An arginine partway along an otherwise largely greasy stretch of helix is the landmark of this site on the phage virion morphogenesis protein, a bacterial sequence: MDRIDIQVDDREVQVALGRARQRLANTRPLMAGIASLMLETVEDAFDQERDPTTGAPWPRLSRRTIEQRSKAKKWPGRILQASGQLAVSVSSTHNDTSATVSTNKVYARIHQFGGPAGRGHKARLPERPYLGLGSRDKTAIVEQVEKHISLTG

That residue is Arg21, with Leu17, Ala20 and Leu24 close by and Asp10 further along. The site also includes a strand, Ser98 to Thr103, and a second helix carrying Val142, Val145 and Glu146. The starting minibinder is: QSFLERFRRRIRKNFGVFIEFDKNGGLELRLVFHPFPDLMQEFLDEAQEELDAARAARAAEEEEEEEEQ

Computed backbone of the complex, before any changes:
Amino acid sequence: MDRIDIQVDDREVQVALGRARQRLANTRPLMAGIASLMLETVEDAFDQERDPTTGAPWPRLSRRTIEQRSKAKKWPGRILQASGQLAVSVSSTHNDTSATVSTNKVYARIHQFGGPAGRGHKARLPERPYLGLGSRDKTAIVEQVEKHISLTG
Amino acid sequence: QSFLERFRRRIRKNFGVFIEFDKNGGLELRLVFHPFPDLMQEFLDEAQEELDAARAARAAEEEEEEEEQ
């Protein structure tokens, strides 16, 4: 039963509403769970080499980039993971009302959004987003809220 | 619409998702529920009012049925 049936004995509905009010007073555990889900989404983006918002695969590496990685003994491998430092730099935090996944790597921005790169900004890098939430992620977040207040099992 | 579907819709409208730069040049994906507690309590108040109204309507219907007998 995924709705409240107000045309039946409603003592259990009354209790469920009271429990939901009590649990909504403490959202920190909810935000912790959401932060973990968001971190997993970002980690999956690196793993699957896909934009988490759209599901689209990242652009392939150029031949020049592959050659540079081969010389540094970092190919074959994954896109954006030549050293792995960007992926491992991603962490999550939360408070009572928010969840955050972040990286402190300055070069993170050019990969997320694309744009001019390198000395004198002579090269261009394609957009390869790893931060984002798709519709399935947002549905899962809504389900976390429902579970937190015990509306569904 | 069921209560659960209205609740899901309210939740979806009340969280924001942002990609922001921090002051050190880092990048953040941030989800914010604001003003989550007040809006969700308001929604539960609405549900309580609907429950109370249904109880009153059912009681009135039962009283009418007894008078017809």
């Amino acid at each position: 039963m995924d709705r409240i049936d107000i045309q039946v004995d409603d003592r259990e509905v009354q209790v469920a509403l009271g429990r939901a009010r009590q649990r909504l007073a403490n959202t920190r555990p909810l935000m912790a769970g959401i932060a973990s889900l968001m971190l997993e989404t970002v980690e999956d983006a690196f793993d699957q080499e896909r934009d988490p918002t759209t599901g689209a695969p990242w652009p392939r590496l150029s031949r020049r980039t592959i050659e540079q990685r081969s010389k540094a003994k970092k190919w074959p491998g994954r896109i954006l993971q030549a050293s792995g430092q960007l992926a491992v730099s991603v962490s999550s935090t939360h408070n009572d009302t928010s969840a955050t996944v972040s990286t402190n790597k300055v070069y993170a921005r050019i990969h997320q959004f694309g744009g001019p790169a390198g000395r004198g900004h002579k090269a261009r890098l394609p957009e390869r987003p790893y931060l984002g939430l798709g519709s399935r992620d947002k549905t899962a977040i809504v389900e976390q809220v429902e579970k937190h207040i015990s509306l569904t099992g | 619409q069921s209560f659960l579907e209205r609740f899901r819709r309210r939740i979806r409208k009340n969280f924001g998702v942002f990609i922001e730069f921090d002051k050190n040049g880092g990048l953040e994906l941030r989800l914010v529920f604001h003003p989550f507690p007040d809006l969700m309590q308001e929604f539960l108040d609405e549900a309580q009012e609907e429950l109370d109204a249904a109880r009153a309507a059912r009681a009135a219907e039962e009283e009418e049925e007894e008078e017809e007998q």

Its first helix lies against the target's second helix. Its second strand pairs, backbone to backbone, with the target strand, and its long second helix runs past Arg21 towards Asp10. Every structure here is modelled, and every gain or loss in binding is a prediction, not a measurement. The starting design is the first running best.

Q: The first step makes F15P + L31F. In the binder, Phe15 sits in a loop against the target's Lys138 and Ile141. Leu31, on strand 2, packs on Ile34, Met38 and Ile141 and pairs through its backbone with Ala99. What follows?

A: Predicted affinity falls sharply, and the running best stays. The model no longer settles on a trustworthy placement, so no new contacts can be read. Losing the aromatic ring at 15 may contribute, but the two changes are not separated.

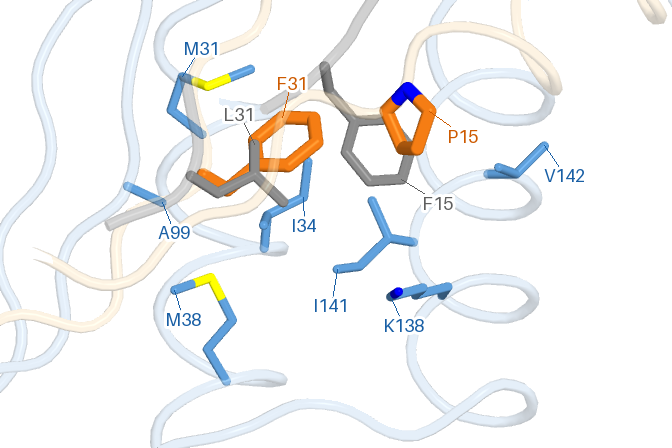
F15P and L31F, with the old side chains in gray, the new ones in orange and the target's Met31, Ile34, Met38, Ala99, Lys138, Ile141 and Val142 in blue. The close-ups each come from a single predicted structure, whose polar contacts are dashed; the text counts only contacts that most of the models share.

Q: The next step is R30K + L31A + V32I + R58L. Binder Arg30 packs on the target's Thr100, Leu31 fills the spot just described, Val32 only grazes Thr97 and Ser98, and Arg58 on helix 2 forms a salt bridge with Asp10. How does the design fare?

A: The modelled interface deteriorates, so nothing is carried forward. Lys30 and Ile32 touch what their predecessors touched. Ala31 keeps Met38 and the backbone pairing but loses Ile34 and Ile141, while Leu58 packs on Ile6 without the salt bridge. Alanine is probably too small to fill the space Leu31 occupies.

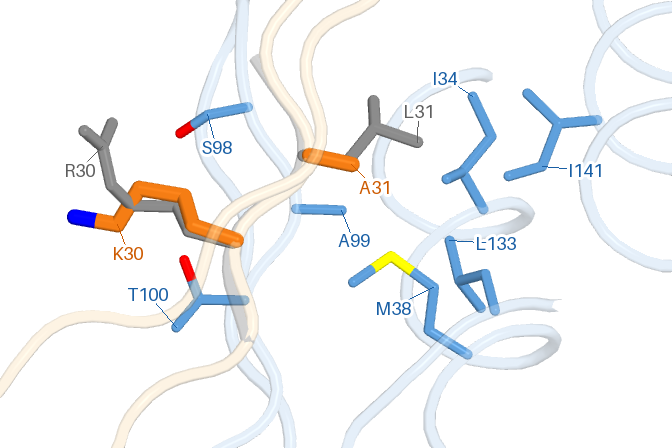
L31A and R30K, shown with the target's Ile34, Met38, Ser98, Ala99, Thr100, Leu133 and Ile141.

Q: Now L27D + R55K. Leu27 on binder strand 2 packs on the target's Arg109, Gln112, Phe113 and Leu131, and its backbone pairs with Thr103. Arg55 on helix 2 has a salt bridge with Asp10 and a hydrogen bond to Gln14. What is predicted?

A: This step is predicted to impair binding, and the running best is unchanged. Asp27 packs only on Val106, and the neighbouring Leu29 now pairs with Thr103 instead of Val101. Lys55 still reaches Asp10 and Gln14, but without the salt bridge. A likely reason is that a charged side chain suits the greasy surroundings of position 27 poorly.

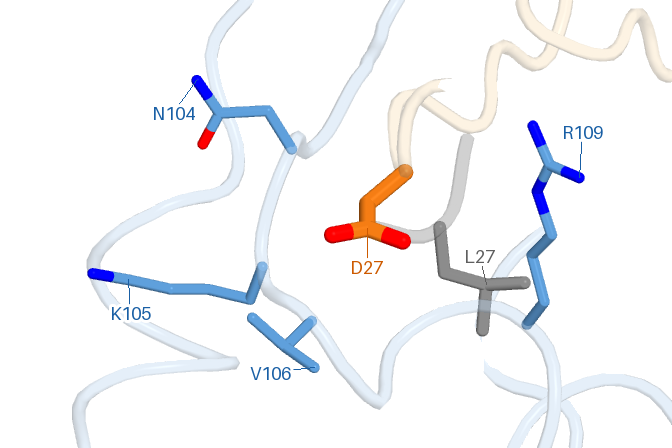
L27D, with the old binder laid onto the new pose, and the target's Asn104, Lys105, Val106 and Arg109.

Q: What do F7Y + F33W do? Phe7, on binder helix 1, packs on the target's Val145, Glu146, Ile149 and Leu151. Phe33, at the start of helix 2, packs on Met31, Ile34, Ile141 and Val145.

A: The predicted effect is negative, and neither change is kept. Tyr7 loses Val145, while Trp33 keeps every contact Phe33 had, including the backbone bond to Thr97. The contacts therefore explain the result only in part; tyrosine's added polar group among greasy neighbours may matter.

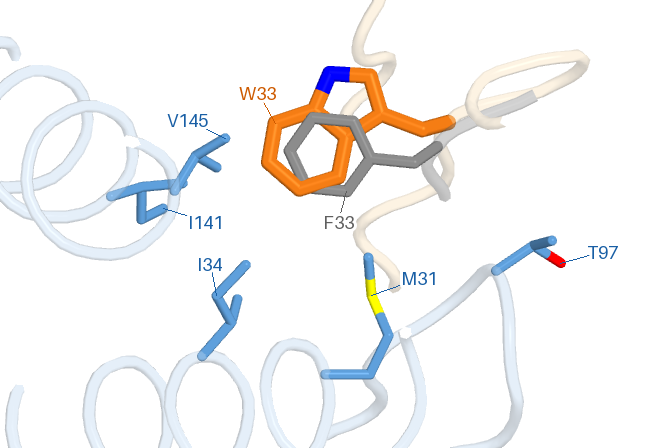
F33W, shown with the target's Met31, Ile34, Thr97, Ile141 and Val145.

Q: The step I11V + I19L trades greasy residues for greasy residues. Ile11, on helix 1, packs on the target's Val142 and Val145; Ile19, on strand 1, packs on Leu131. Does binding shift?

A: Predicted affinity holds about level, and the running best remains as it was. Val11 keeps both contacts, and Leu19 adds Gln112 and Phe113 to Leu131. Similar greasy character probably explains the tolerance.

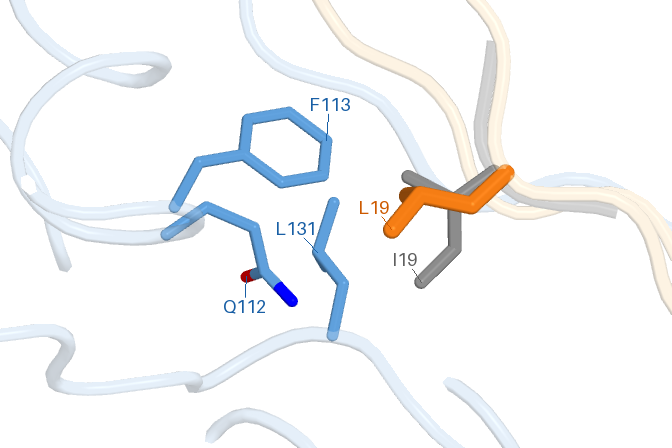
I19L, shown with the target's Gln112, Phe113 and Leu131.

Q: Next come D22N + P37H + L44I + A47K. Binder Asp22 and Pro37 have no steady target contact. On helix 2, Leu44 packs on the target's Ala20, Arg21 and Leu24, and Ala47 on Leu17. What happens?

A: Predicted affinity increases, and all four changes enter the running best. The side chains of Asn22 and His37 hydrogen-bond to the backbones of Thr103 and Leu24, respectively. Ile44 keeps its three neighbours, and Lys47 packs on Leu151 instead of Leu17. The new polar contacts may help, but no single change can claim the gain.

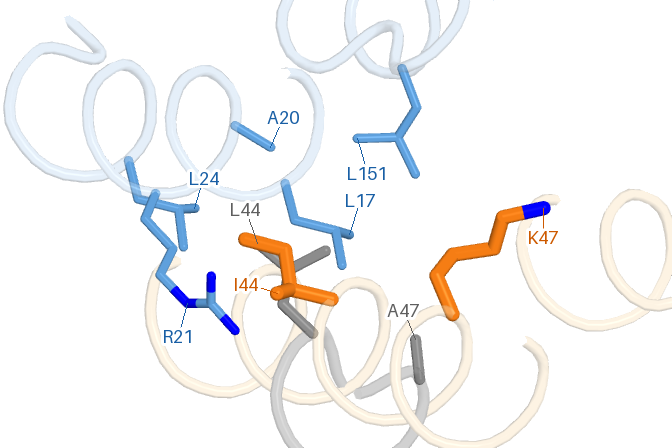
L44I and A47K, shown with the target's Leu17, Ala20, Arg21, Leu24 and Leu151.

Q: Consider L31F + Q48E. Leu31 still packs on the target's Ile34, Met38 and Ile141, and Gln48 on helix 2 packs on Leu17. Where does this step lead?

A: Binding is predicted to weaken, so the design reverts to the running best. Phe31 gains Met31 and keeps the rest; Glu48 gains a salt bridge with Arg21. These added contacts do not explain the decline, though phenylalanine may be too bulky for Leu31's place.

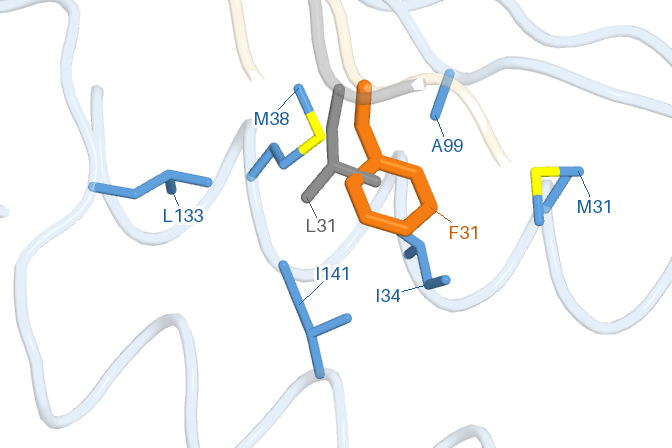
L31F, shown with the target's Met31, Ile34, Met38, Ala99, Leu133 and Ile141.

Q: The step L4K + M40L pairs a new charge with a greasy swap. Binder Leu4, on helix 1, has no steady contact; Met40, on helix 2, packs on the target's Leu24, Val145 and Ile149. What is the outcome?

A: The modelled interface improves, and both changes join the running best. Lys4 packs on Glu146 and Thr152, while Leu40 keeps Leu24 and Ile149 but not Val145. Lysine's positive charge near acidic Glu146 is a plausible benefit, though the step does not isolate it.

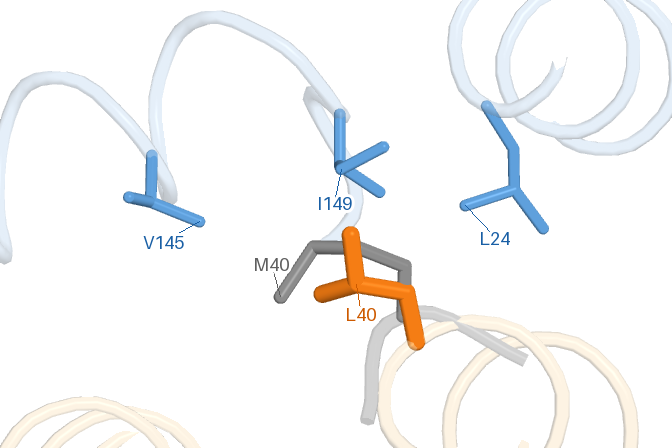
M40L, shown with the target's Leu24, Val145 and Ile149.

Q: Then G25K + L31M + L51Q + R55A. Gly25's backbone hydrogen-bonds to the target's Arg109. Leu31 packs as before, Leu51 sits against Asp10, Val13 and Gln14, and Arg55 binds Asp10 and Gln14. What changes?

A: Predicted affinity decreases, and the running best stands. Lys25 only grazes the strand's end, Met31 trades Ile141 for Met31 of the target, Gln51 keeps only Val13, and Ala55 touches nothing steadily. The lost charge and hydrogen bond at 55 may contribute, among four changes.

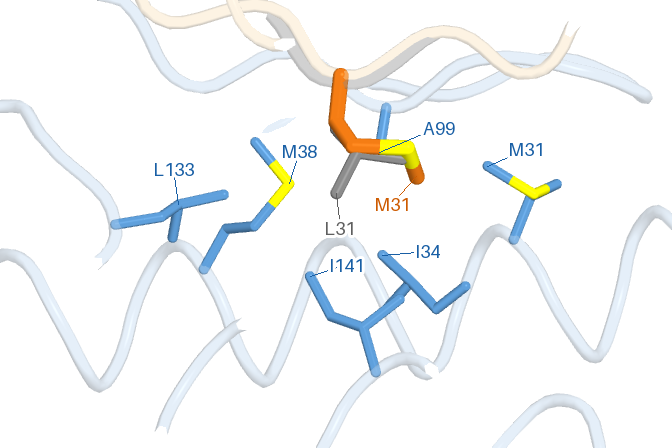
L31M, shown with the target's Met31, Ile34, Met38, Ala99, Leu133 and Ile141.

Q: What about L40Y + R58Q? Leu40 packs on the target's Leu24 and Ile149; Arg58 forms a salt bridge with Asp10 and a hydrogen bond to Gln7.

A: The step is predicted to impair binding and is dropped. Tyr40 gains a hydrogen bond to Arg21 but loses Ile149, and Gln58 has no steady contact. Replacing a charged arginine with neutral glutamine removes the attraction to Asp10, a possible cause.

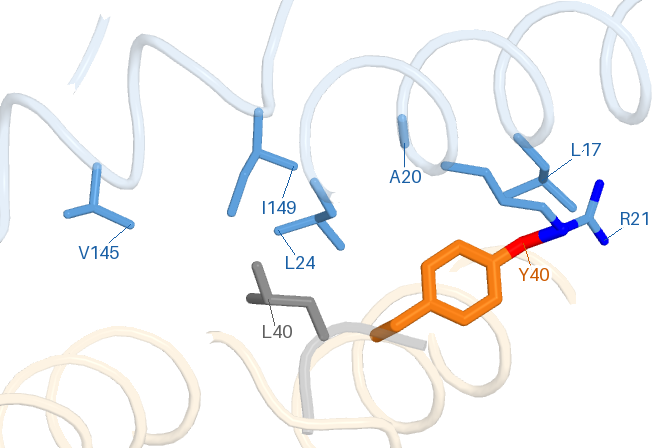
L40Y, shown with the target's Leu17, Ala20, Arg21, Leu24, Val145 and Ile149.

Q: With V17I + R55M, strand 1's Val17 starts out packed on the target's Leu133, and Arg55 holds its salt bridge with Asp10 and hydrogen bond to Gln14. Does either loss or gain show?

A: There is almost no predicted change, and the running best is retained. Ile17 adds Lys138 to Leu133, while Met55 merely brushes Asp10 and Gln14. Extra greasy contact at 17 may offset what is lost at 55, but the step cannot show this.

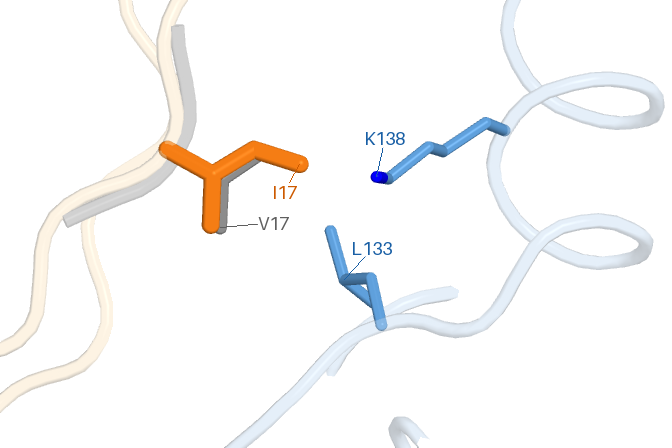
V17I, shown with the target's Leu133 and Lys138.

Q: Now F21W + N22T + I44T + R58H. Phe21 packs on the target's Arg109, Asn22 bonds to the backbone of Thr103, Ile44 packs on Ala20, Arg21, Leu24 and Leu151, and Arg58 still binds Gln7 and Asp10. What is the verdict?

A: The predicted effect is negative, and none of the four is adopted. Trp21 keeps Arg109, Thr22 has no steady contact, Thr44 packs only on Leu17, and His58 just grazes Asp2 and Asp5. Threonine is smaller and more polar than isoleucine, which may cost greasy contact at 44.

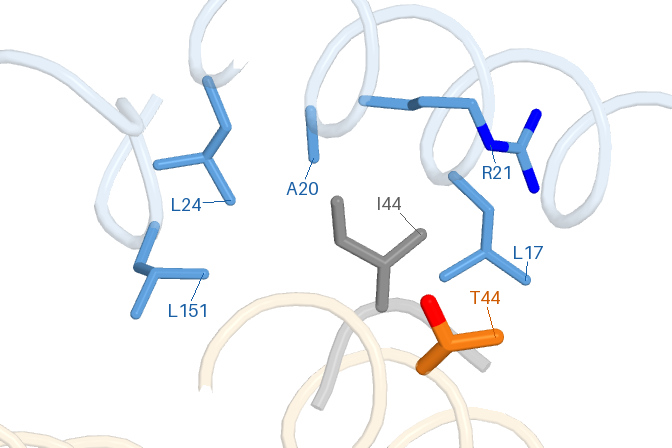
I44T, shown with the target's Leu17, Ala20, Arg21, Leu24 and Leu151.

Q: The step I19M + F33Q + I44P + Q48L touches four positions. Ile19 packs on the target's Leu131; Phe33 on Met31, Ile34 and Val145; Ile44 on its four neighbours. Gln48 packs on Leu17 and hydrogen-bonds to Gln14 and Arg21. How does it score against the running best?

A: Predicted affinity drops by a large margin, and the running best survives. The whole pose shifts. Met19 gains Gln112 and Phe113, and Gln33 gains a hydrogen bond to Thr27 but loses Ile34 and Val145. Pro44 and Leu48 have no steady contact. Lost greasy packing at 33 and 44 is a likely factor, not a proven one.

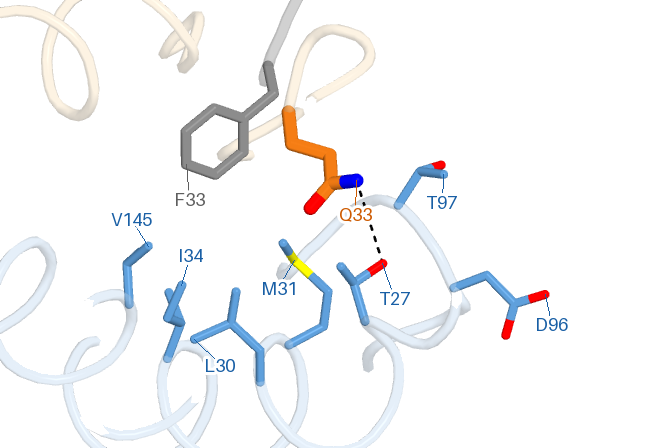
F33Q, shown with the target's Thr27, Leu30, Met31, Ile34, Asp96, Thr97 and Val145.

Q: What if K4V + F15Y are made? Lys4 packs on the target's Glu146 and Thr152, and Phe15 on Lys138 and Ile141.

A: The modelled interface deteriorates, and both are set aside. Val4 only skims Glu146, and Tyr15 keeps Ile141 but loses Lys138. Removing a positive charge beside an acidic residue may contribute.

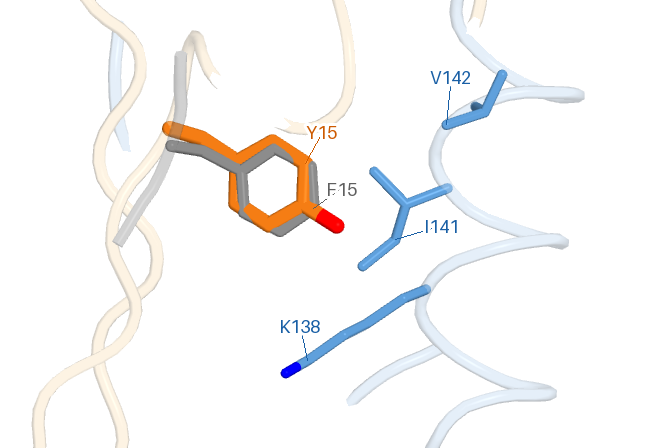
F15Y, shown with the target's Lys138, Ile141 and Val142.

Q: Next, L27M + E28Q + F33L + Q48M. Leu27 packs on the target's Ala108, Arg109, Gln112, Phe113 and Leu131; Glu28 on Thr100 and Ser102. Phe33 and Gln48 make the contacts already described. What is expected?

A: Predicted affinity falls, leaving the running best in place. Met27 swaps Phe113 for Tyr130, and Gln28 keeps both contacts. Leu33 retains only Met31 and its backbone bond, while Met48 packs on Leu17 and Arg21 without hydrogen bonds. Leucine's smaller, non-aromatic side chain may fill less of the space at 33.

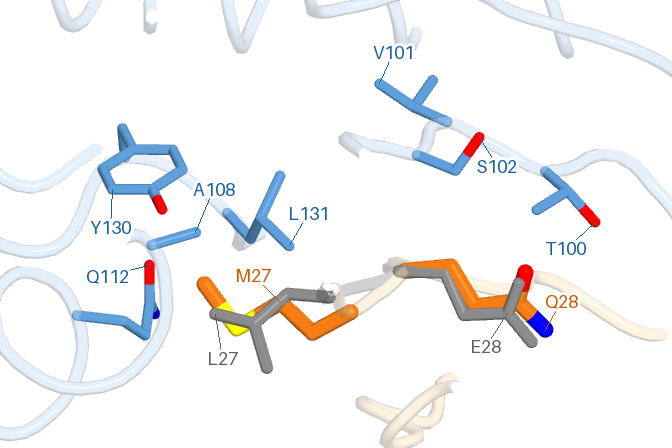
L27M and E28Q, shown with the target's Thr100, Val101, Ser102, Ala108, Gln112, Tyr130 and Leu131.

Q: Finally, I19V + V32D. Ile19 packs on the target's Leu131, and Val32, on strand 2, packs on Ser98. What does this step bring?

A: Binding is predicted to improve, and both changes are carried forward. Val19 keeps Leu131, while Asp32 only grazes Thr97. These contacts do not explain the gain, and the two changes remain unseparated.

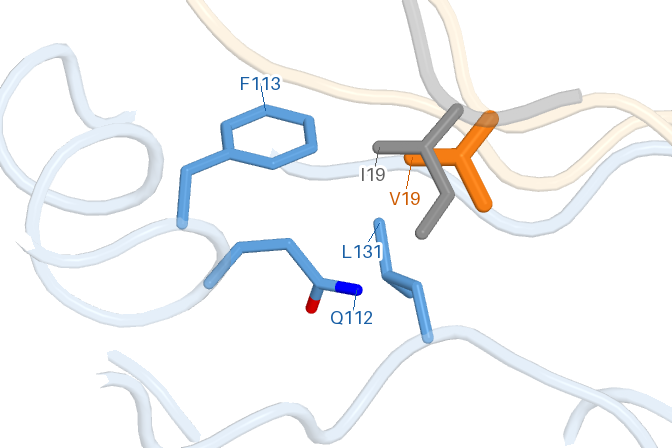
I19V, shown with the target's Gln112, Phe113 and Leu131.

That last design is the overall best, with a large predicted improvement over the start: QSFKERFRRRIRKNFGVFVEFNKNGGLELRLDFHPFHDLLQEFIDEKQEELDAARAARAAEEEEEEEEQ

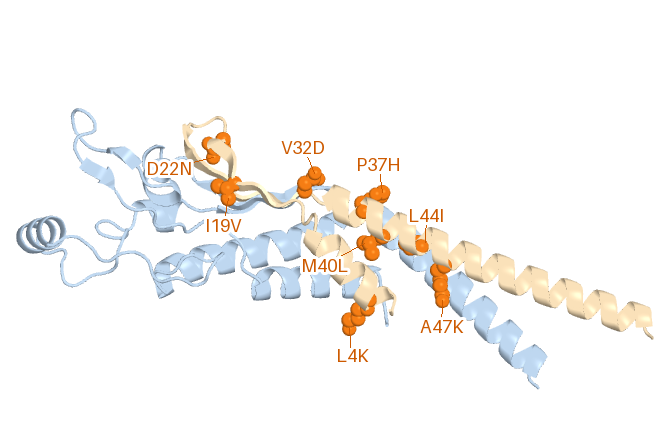
The whole final complex, with the target in pale blue, the binder in pale orange and the side chains that differ from the start as orange spheres.

Q: What does this target want from a binder?

A: The predictions favor a greasy core joined to a paired strand. Leu27, Leu29 and Leu31 of the binder pair with the target strand while their side chains pack beside it. At 31, alanine, methionine and phenylalanine all appear in losing steps; at 27, aspartate and methionine do. Phe33 is best left aromatic and unenlarged, since tryptophan, leucine and glutamine all accompany declines. Phe7 and Phe15 also look worth keeping.

Along helix 2, the predictions favor leucine at 40 and isoleucine at 44, facing Leu24 and Arg21, with Gln48 bonding to Gln14 and Arg21. They advise against proline or threonine at 44. Near the target's Glu146, lysine at 4 looks better than leucine or valine. Asn22 offers a useful side-chain bond to the strand's end. Positions 11, 17 and 19 seem to tolerate similar greasy residues. Arg58 is safest kept, while the need for Arg55 is less clear: methionine there comes with no net loss. Because every step combines changes, each of these lessons is a lead, not a settled rule.